# Varying a helical minibinder against an ATP-binding cassette domain

The binder covered a surface made of an aromatic-rich stretch of strand and loop, a neighbouring glycine-rich loop, and the start of a lysine-bearing helix. This surface belongs to an ATP-binding cassette domain-containing protein from Sulfolobaceae. All structures and changes in binding were computed, not measured.

Target sequence: MIEYQNVTISYWKWDVIKNLTAKICWKVFIIGKNGSGKTTLIKATVGLLPYKGSIRIDGKEVREIKNYLGLSTNLGEVYNLGYNIDSILDIYSEEMNVDKELFLELLKEVDLDIDLKSPLFKLSTGQSLLLRNILTFSAKPRIILLDEPFENIDPARKIIVAEWIKKFGEEGIITTHNLDILSKFPDYKLYVLSDSSLYGPITVKDFLESSVIEGESEDAILTLQVSGKKVSLVKGKEGMKIGLLGTIDRLYGV

Starting 63-residue minibinder: SNYTIDELWEILFEIASEAGAKHPDNPEVDAILEEYLDLAQAAEEVEEFEDDLEELRERLAEF

Predicted starting complex, target first:
């Protein structure tokens, strides 16, 4: 279980995350536009950033944990070594409990034809992300922390990654700004990260079926700040459905 | 480089933290950092954002 209590994460004078309190008991989505602090939150949760307040994983304060083998992440800082894939796989099979056979199986599932001896810097952004996702799942983690696992990959491969998210891990956080893939997860819970604050949880189904209105409403299932303006999500109304936006960034006019 | 836009935002945040620590309470540095925060909000492409970050580094090097 991941527990946040009054968490503030700041760079310089900017409170990128402010007063976040939440308990994550299952696999959940955190939805936010580019620059909303999704990556910042994942980095702090794996102990890569200082924070105010408390972040605990299975009752242990994250700043005090040196290595947690049941947890895997796809953050780029873990995999940017300049070696080839064979070298990374050898290191992570020894250090991080990566199953080489499962790794090769997942590579085959996404039909990723890459030379395992080719340098990592020759990979496209999408290939690099797929590889990081595969390394994450091939460690057979109990807790998954996935930052934008659908970015820069084609629709067919996004569906495969979505099935991996359902199959692997018991708990975790999947961040995204892409709303189209969320329809594969109707019973999952989500939060919206907006204006440094976390809003939710609500079900993915209720979120995607909601219409966006300006201001407060008594019928709102969620009320949040969007670029300093109050916005409500309301079910059962005509208008622009959240599920039709494609990305959450379009709520901000981007 | 093969950065995502969110990774470029993290780089901006790191640059701002380093500059703020080196030049505490400097209104010229603060104004530059706020300018590039605004540019990042408007950036539509990775290459545009990368160019803006390089320009930011050059301007901060003058201090």
């Amino acid at each position: 279980m991941i527990e946040y209590q009054n968490v503030t994460i700041s760079y310089w004078k900017w409170d990128v995350i402010k007063n976040l309190t939440a308990k994550i008991c299952w696999k959940v989505f955190i939805i936010g536009k580019n620059g909303s602090g999704k990556t910042t939150l994942i980095k702090a949760t794996v102990g890569l950033l200082p924070y105010k307040g408390s972040i605990r994983i299975d009752g242990k304060e994250v700043r005090e944990i040196k290595n947690y083998l049941g947890l895997s992440t796809n953050l780029g800082e873990v995999y940017n070594l300049g070696y080839n894939i064979d070298s990374i796989l050898d290191i992570y099979s020894e250090e991080m409990n990566v199953d080489k056979e499962l790794f090769l199986e997942l590579l085959k599932e996404v039909d990723l034809d890459i030379d395992l001896k080719s340098p990592l810097f020759k990979l496209s952004t999408g290939q690099s992300l797929l590889l990081r996702n595969i390394l994450t799942f091939s460690a057979k983690p109990r807790i998954i922390l996935l930052d934008e696992p659908f970015e820069n990959i084609d629709p067919a491969r996004k569906i495969i990654v979505a099935e991996w998210i359902k199959k692997f891990g018991e708990e975790g956080i999947i961040t995204t700004h892409n709303l189209d893939i969320l329809s594969k997860f109707p019973d999952y819970k989500l939060y919206v990260l907006s204006d440094s604050s976390l809003y939710g949880p609500i079900t993915v189904k209720d979120f995607l079926e909601s219409s966006v209105i300006e201001g407060e409403s008594e019928d709102a299932i969620l009320t949040l700040q969007v670029s300093g303006k109050k916005v409500s999500l309301v079910k059962g109304k005509e208008g622009m459905k959240i599920g039709l936006l494609g990305t959450i960034d379009r709520l901000y006019g981007v | 480089s093969n950065y995502t836009i969110d990774e470029l935002w993290e780089i901006l945040f790191e640059i701002a933290s380093e500059a703020g620590a080196k030049h505490p309470d400097n209104p010229e540095v603060d104004a530059i950092l706020e300018e590039y925060l605004d540019l990042a909000q408007a950036a539509e492409e990775v290459e545009e954002f990368e160019d803006d970050l390089e320009e930011l580094r050059e301007r901060l090097a003058e201090f």

Each design was compared with the template, the best binder up to that point. All mutations were in the binder.

## 1. Glu34 to Ile

For Glu34 to Ile, the model expected binding to fall. On the binder's second helix, the glutamate had rested against target Trp12 and hydrogen-bonded to target Trp14. Isoleucine, whose side chain cannot form that bond, made no lasting contact, suggesting that hydrophobicity alone did not suit this spot. The template kept Glu34.

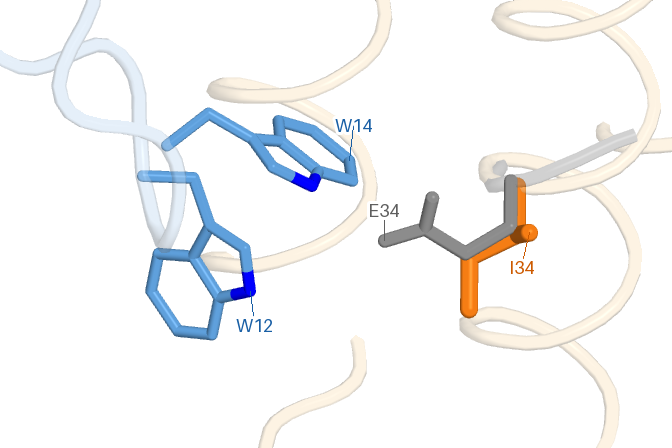
Glu34 to Ile beside target Trp12 and Trp14, with the old side chain gray, the new one orange and target residues blue. Dashes in these pictures mark polar contacts in a single prediction; the text goes by what most predictions agree on, which may be fewer bonds.

## 2. Asp6 to Gln and Glu10 to Leu

The variant with Asp6 to Gln and Glu10 to Leu, set against the template, was predicted to bind far more weakly. On the first helix, Asp6 had formed a salt bridge with target Lys38, while Glu10 had paired with target Lys43 and hydrogen-bonded to target Tyr11 and Thr40. The variant could not be placed reliably, perhaps because this polar network was disrupted. Neither mutation could be blamed alone, and neither was kept.

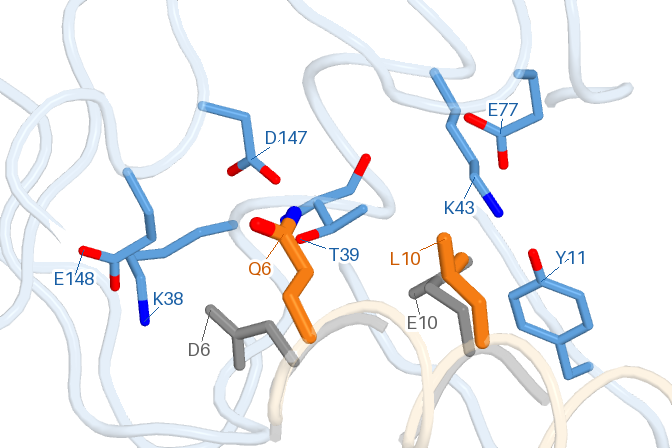
Asp6 to Gln and Glu10 to Leu, laid onto the earlier pose near target Tyr11, Lys38 and Lys43.

## 3. Asp6 to Asn and Trp9 to Phe

As a variant of the template, Asp6 to Asn with Trp9 to Phe was a stronger predicted binder. Asparagine gave up the salt bridge to target Lys38 but removed a negative charge near target Asp147 and Glu148, and hydrogen-bonded to target Asn34 and Glu148. Phe9 touched target Asn34 as well as Gly35. Relief of repulsion may have helped, though the mutations were not separated. This design became the template.

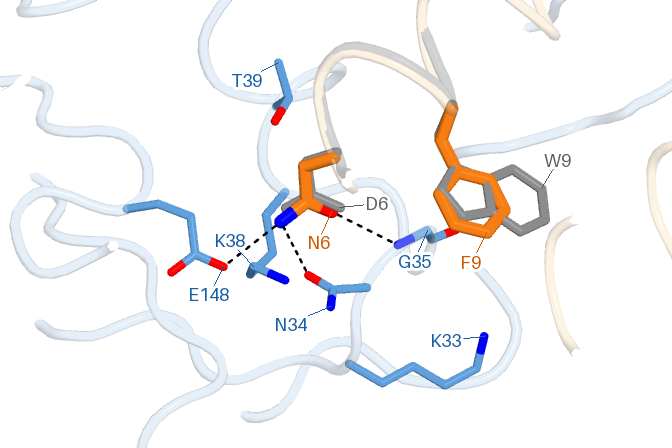
Asp6 to Asn and Trp9 to Phe near target Asn34, Gly35, Lys38 and Glu148.

## 4. Ser1 to Ala and Glu7 to Tyr

The predicted effect of Ser1 to Ala with Glu7 to Tyr was weaker binding. Residue 1 kept its backbone hydrogen bond to target Thr125. Tyrosine lost the salt bridge to target Arg132 and found no steady partner, while binder Asn6 traded its bonds to target Asn34 and Glu148 for one to Thr39. Either change may have contributed. The template stood.

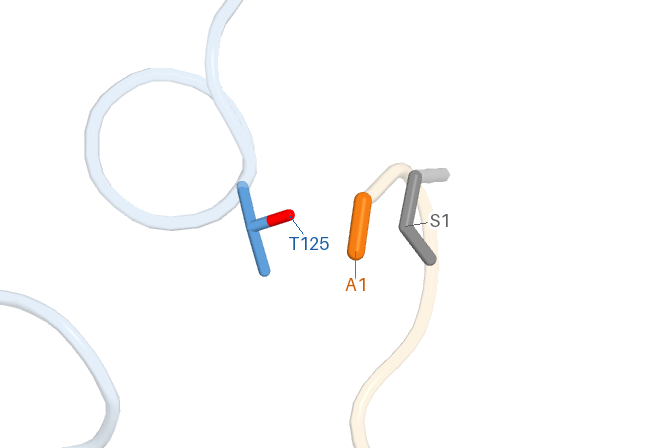
Ser1 to Ala beside target Thr125.

## 5. Leu37 to Arg

With Leu37 to Arg introduced, the modelled affinity rose. Both side chains reached from the second helix to lie against target Trp14, so the contacts did not explain the gain. One possibility is that arginine's positive charge interacted favorably with the aromatic ring. Arg37 was carried forward.

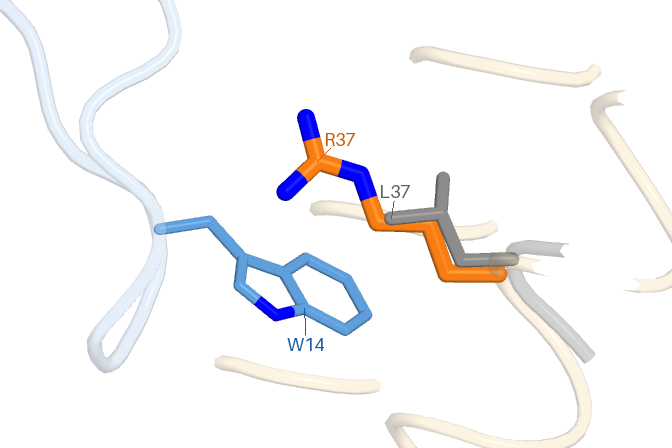
Leu37 to Arg beside target Trp14.

## 6. Phe13 to Tyr, Ser17 to Asp and Arg37 to Phe

When introduced together, Phe13 to Tyr, Ser17 to Asp and Arg37 to Phe impaired predicted binding. Tyr13 still nestled against target Tyr11, Trp14 and Val16, and added a hydrogen bond to the backbone of target Gly35. Asp17 gained contact with target Tyr11 as binder Glu10 lost its packing there, and Phe37 stayed on target Trp14. The added contacts did not bring a gain, and the cause was unclear. All three mutations were dropped.

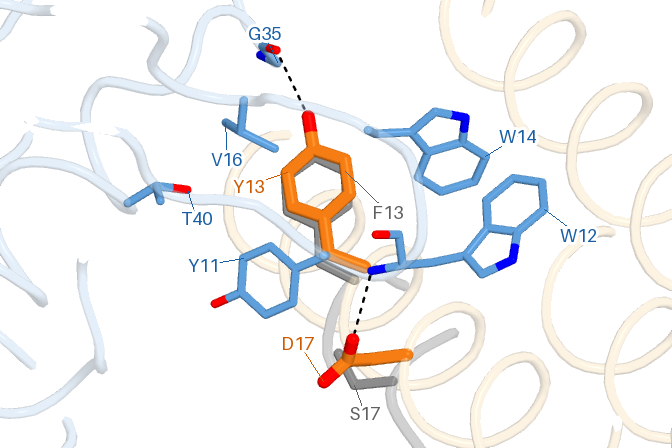
Phe13 to Tyr and Ser17 to Asp near target Tyr11, Trp12, Trp14, Val16 and Gly35.

## 7. Thr4 to Ser, Phe13 to Leu and Glu34 to Phe

For Thr4 to Ser, Phe13 to Leu and Glu34 to Phe, the model expected binding to fall sharply. Loop residue 4 only grazed the target in either form. The smaller Leu13 no longer reached target Val16, and Phe34 lay against target Trp12 instead of hydrogen-bonding to Trp14. A poorer fit around the aromatic patch was a plausible cause. The template was unchanged.

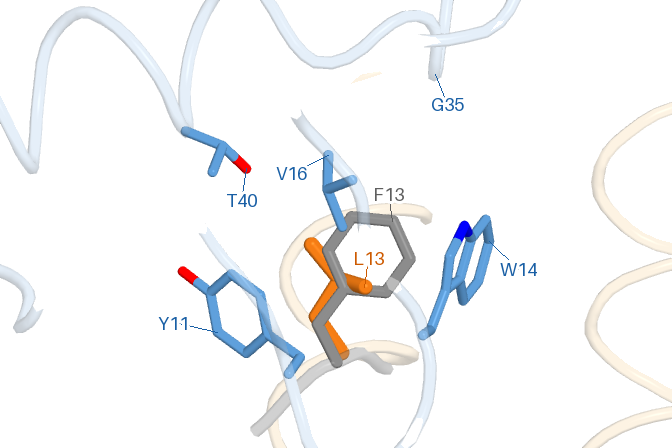
Phe13 to Leu near target Tyr11, Trp14 and Val16.

## 8. Ser1 to Leu

The Ser1 to Leu variant was computed to be a far weaker binder than the template. The terminal serine had only brushed target Thr125, yet with leucine no dependable binding arrangement emerged. So slight a contact did not account for the result. Ser1 stayed.

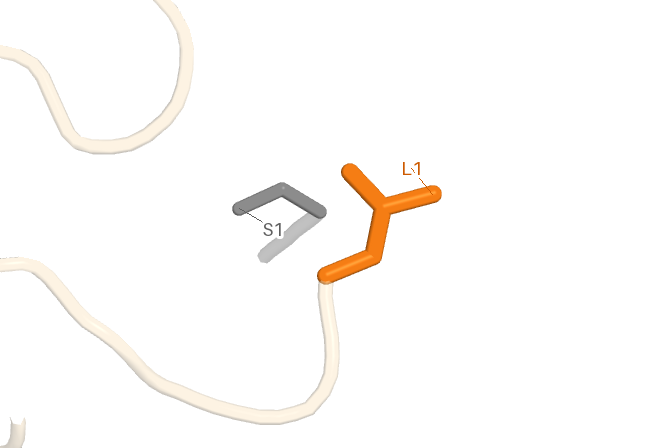
Ser1 to Leu, with no target residue close enough to be drawn.

## 9. Phe13 to Met and Ser17 to Leu

As a variant of the template, Phe13 to Met with Ser17 to Leu was a much weaker predicted binder. Methionine lost contact with target Trp14. Leucine touched target Tyr11 and Trp12 but could not replace serine's hydrogen bond to the Trp12 backbone. The missing ring, the missing bond or both may have mattered, and neither mutation was retained.

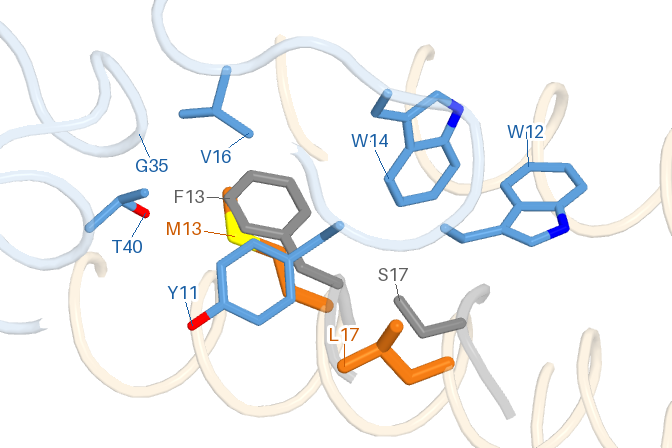
Phe13 to Met and Ser17 to Leu near target Tyr11, Trp12, Trp14 and Val16.

## 10. Ile5 to His, Glu34 to Gly and Arg37 to Trp

The expected effect of Ile5 to His, Glu34 to Gly and Arg37 to Trp was much weaker binding. His5 and Trp37 preserved the contacts with target Asn34 and Trp14, respectively. Glycine, which also tends to destabilize helices, lost the hydrogen bond to target Trp14, and binder Asn6 shifted from target Asn34 and Gly35 to Thr39. No single cause was isolated, and the design was set aside.

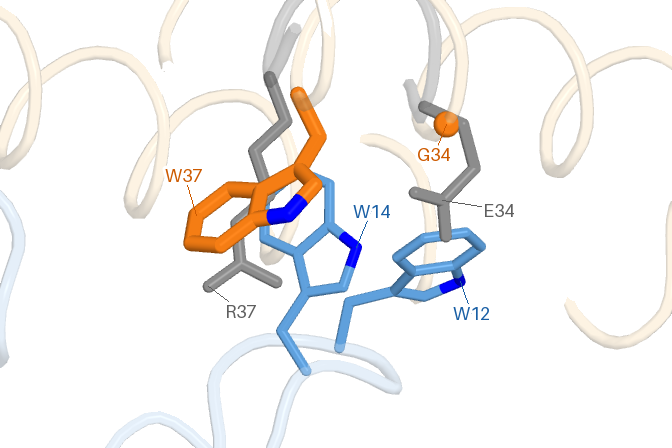
Glu34 to Gly and Arg37 to Trp beside target Trp12 and Trp14.

## 11. Glu10 to Arg, Leu33 to Phe and Arg37 to Trp

With Glu10 to Arg, Leu33 to Phe and Arg37 to Trp introduced, predicted affinity fell steeply. The binder's placement became uncertain, leaving only the old contacts to interpret. Arg10 would bring a positive charge toward target Lys43, and rings at 33 and 37 might crowd target Trp12 and Trp14. None of these mutations was kept.

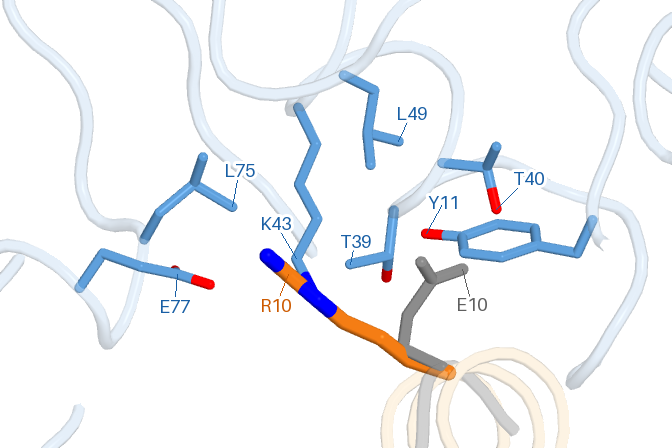
Glu10 to Arg, laid onto the earlier pose near target Tyr11, Thr39, Thr40 and Lys43.

## 12. Asn6 to Gln and Phe9 to Ser

When introduced into the template, Asn6 to Gln and Phe9 to Ser greatly impaired modelled binding. The longer glutamine bonded to target Thr39 in place of Asn34 and Glu148. Serine scarcely reached target Gly35, where phenylalanine had covered both it and Asn34. Together, the mutations seemed to loosen the hold on this loop, and both were discarded.

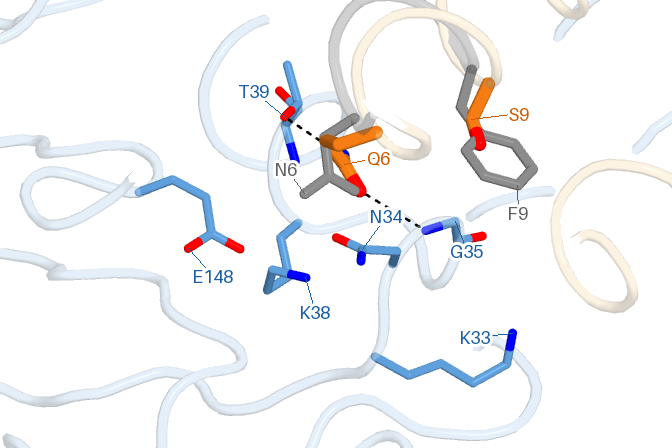
Asn6 to Gln and Phe9 to Ser near target Asn34, Gly35, Thr39 and Glu148.

## 13. Phe9 to Trp, Ser17 to Glu and Gln41 to Glu

For Phe9 to Trp, Ser17 to Glu and Gln41 to Glu, the model expected binding to rise. Trp9 covered the same loop residues as phenylalanine. Glu17 kept the bond to the target's Trp12 backbone and added contact with its Tyr11. On the second helix, Glu41 formed a salt bridge with target Lys33, where glutamine had lacked a steady partner. These gains may have outweighed losses that included the bridge from binder Glu7 to target Arg132. All three mutations entered the template.

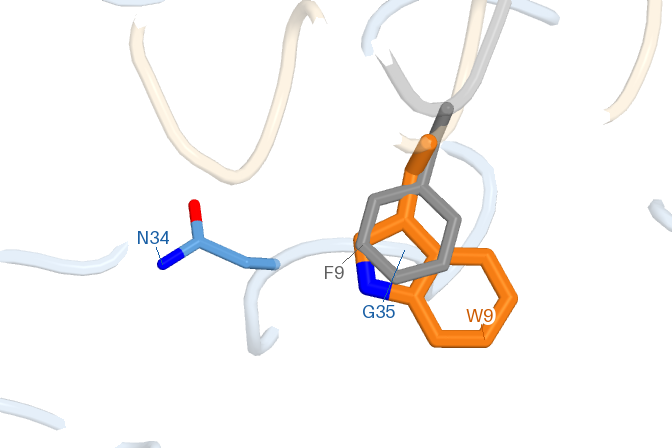
Phe9 to Trp beside target Asn34 and Gly35.

## 14. Trp9 to Tyr

The Trp9 to Tyr variant, set against the template, was predicted to bind about equally well. Tyrosine likewise lay over target Asn34 and Gly35, suggesting that either flat ring suited this loop. The template retained Trp9.

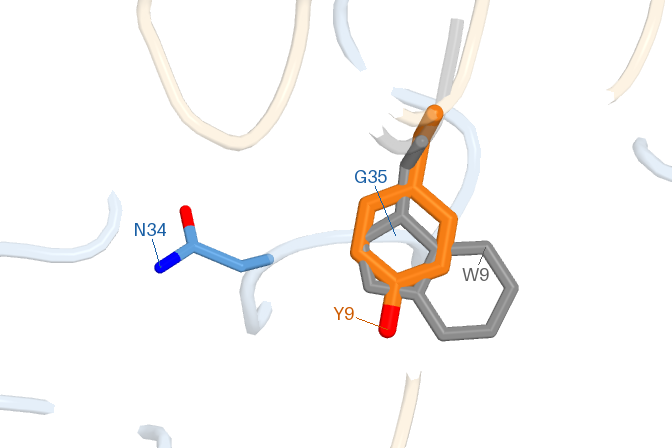
Trp9 to Tyr beside target Asn34 and Gly35.

## 15. Glu10 to Leu

As a variant of the template, Glu10 to Leu was a far weaker predicted binder. Leucine could supply neither the salt bridge to target Lys43 nor the hydrogen bonds to target Tyr11 and Thr40. The binder adopted a different pose, with Leu10 just skimming target Leu48, Leu49 and Pro50. This lone mutation implied that the glutamate anchored the interface, and it was not kept.

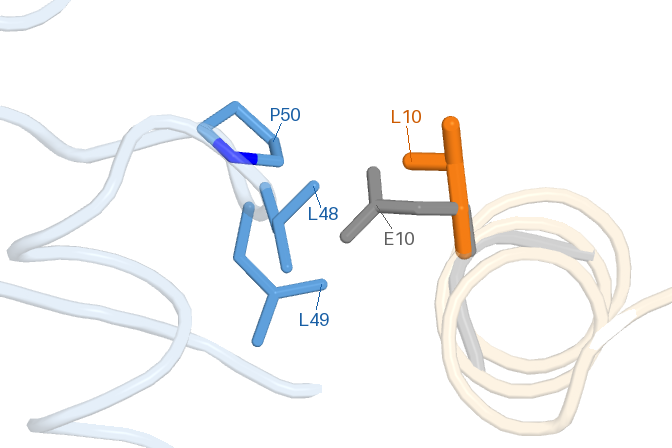
Glu10 to Leu near target Leu48, Leu49 and Pro50, with the old binder laid onto the new pose.

## The final design and what the predictions favor

Design 13 was the best overall, with far stronger predicted binding than the start and a confidently modelled interface. Its net mutations were Asp6 to Asn, Ser17 to Glu, Leu37 to Arg and Gln41 to Glu.

Final sequence: SNYTINELWEILFEIAEEAGAKHPDNPEVDAILEEYRDLAEAAEEVEEFEDDLEELRERLAEF

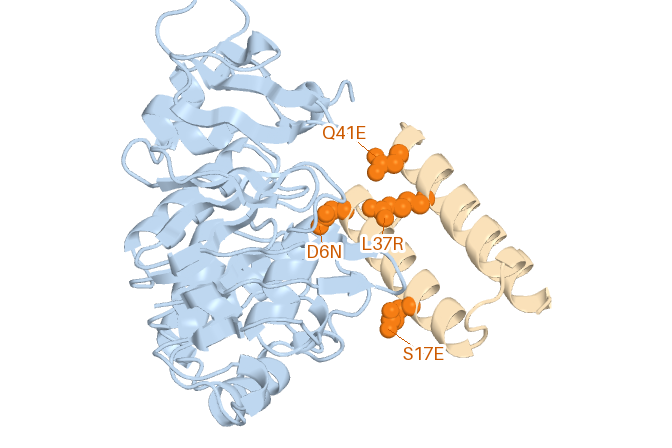
The final complex, with the target pale blue, the binder pale orange and side chains that differ from the start as orange spheres.

On the binder's first helix, the predictions favor glutamate at 10, facing target Tyr11, Thr40 and Lys43, and an aromatic ring at 9 over target Asn34 and Gly35. Judging from combined mutations, they also favor asparagine at 6, phenylalanine at 13 and a hydrogen-bonding side chain such as glutamate at 17. On the second helix, they favor glutamate at 34 and arginine at 37 around target Trp14, and possibly glutamate at 41 opposite target Lys33.

They disfavor leucine at 1 or 10 and a nonpolar residue at 34. Designs with arginine at 10, glutamine at 6, serine at 9 or a nonaromatic residue at 13 also fared poorly, though always alongside other mutations.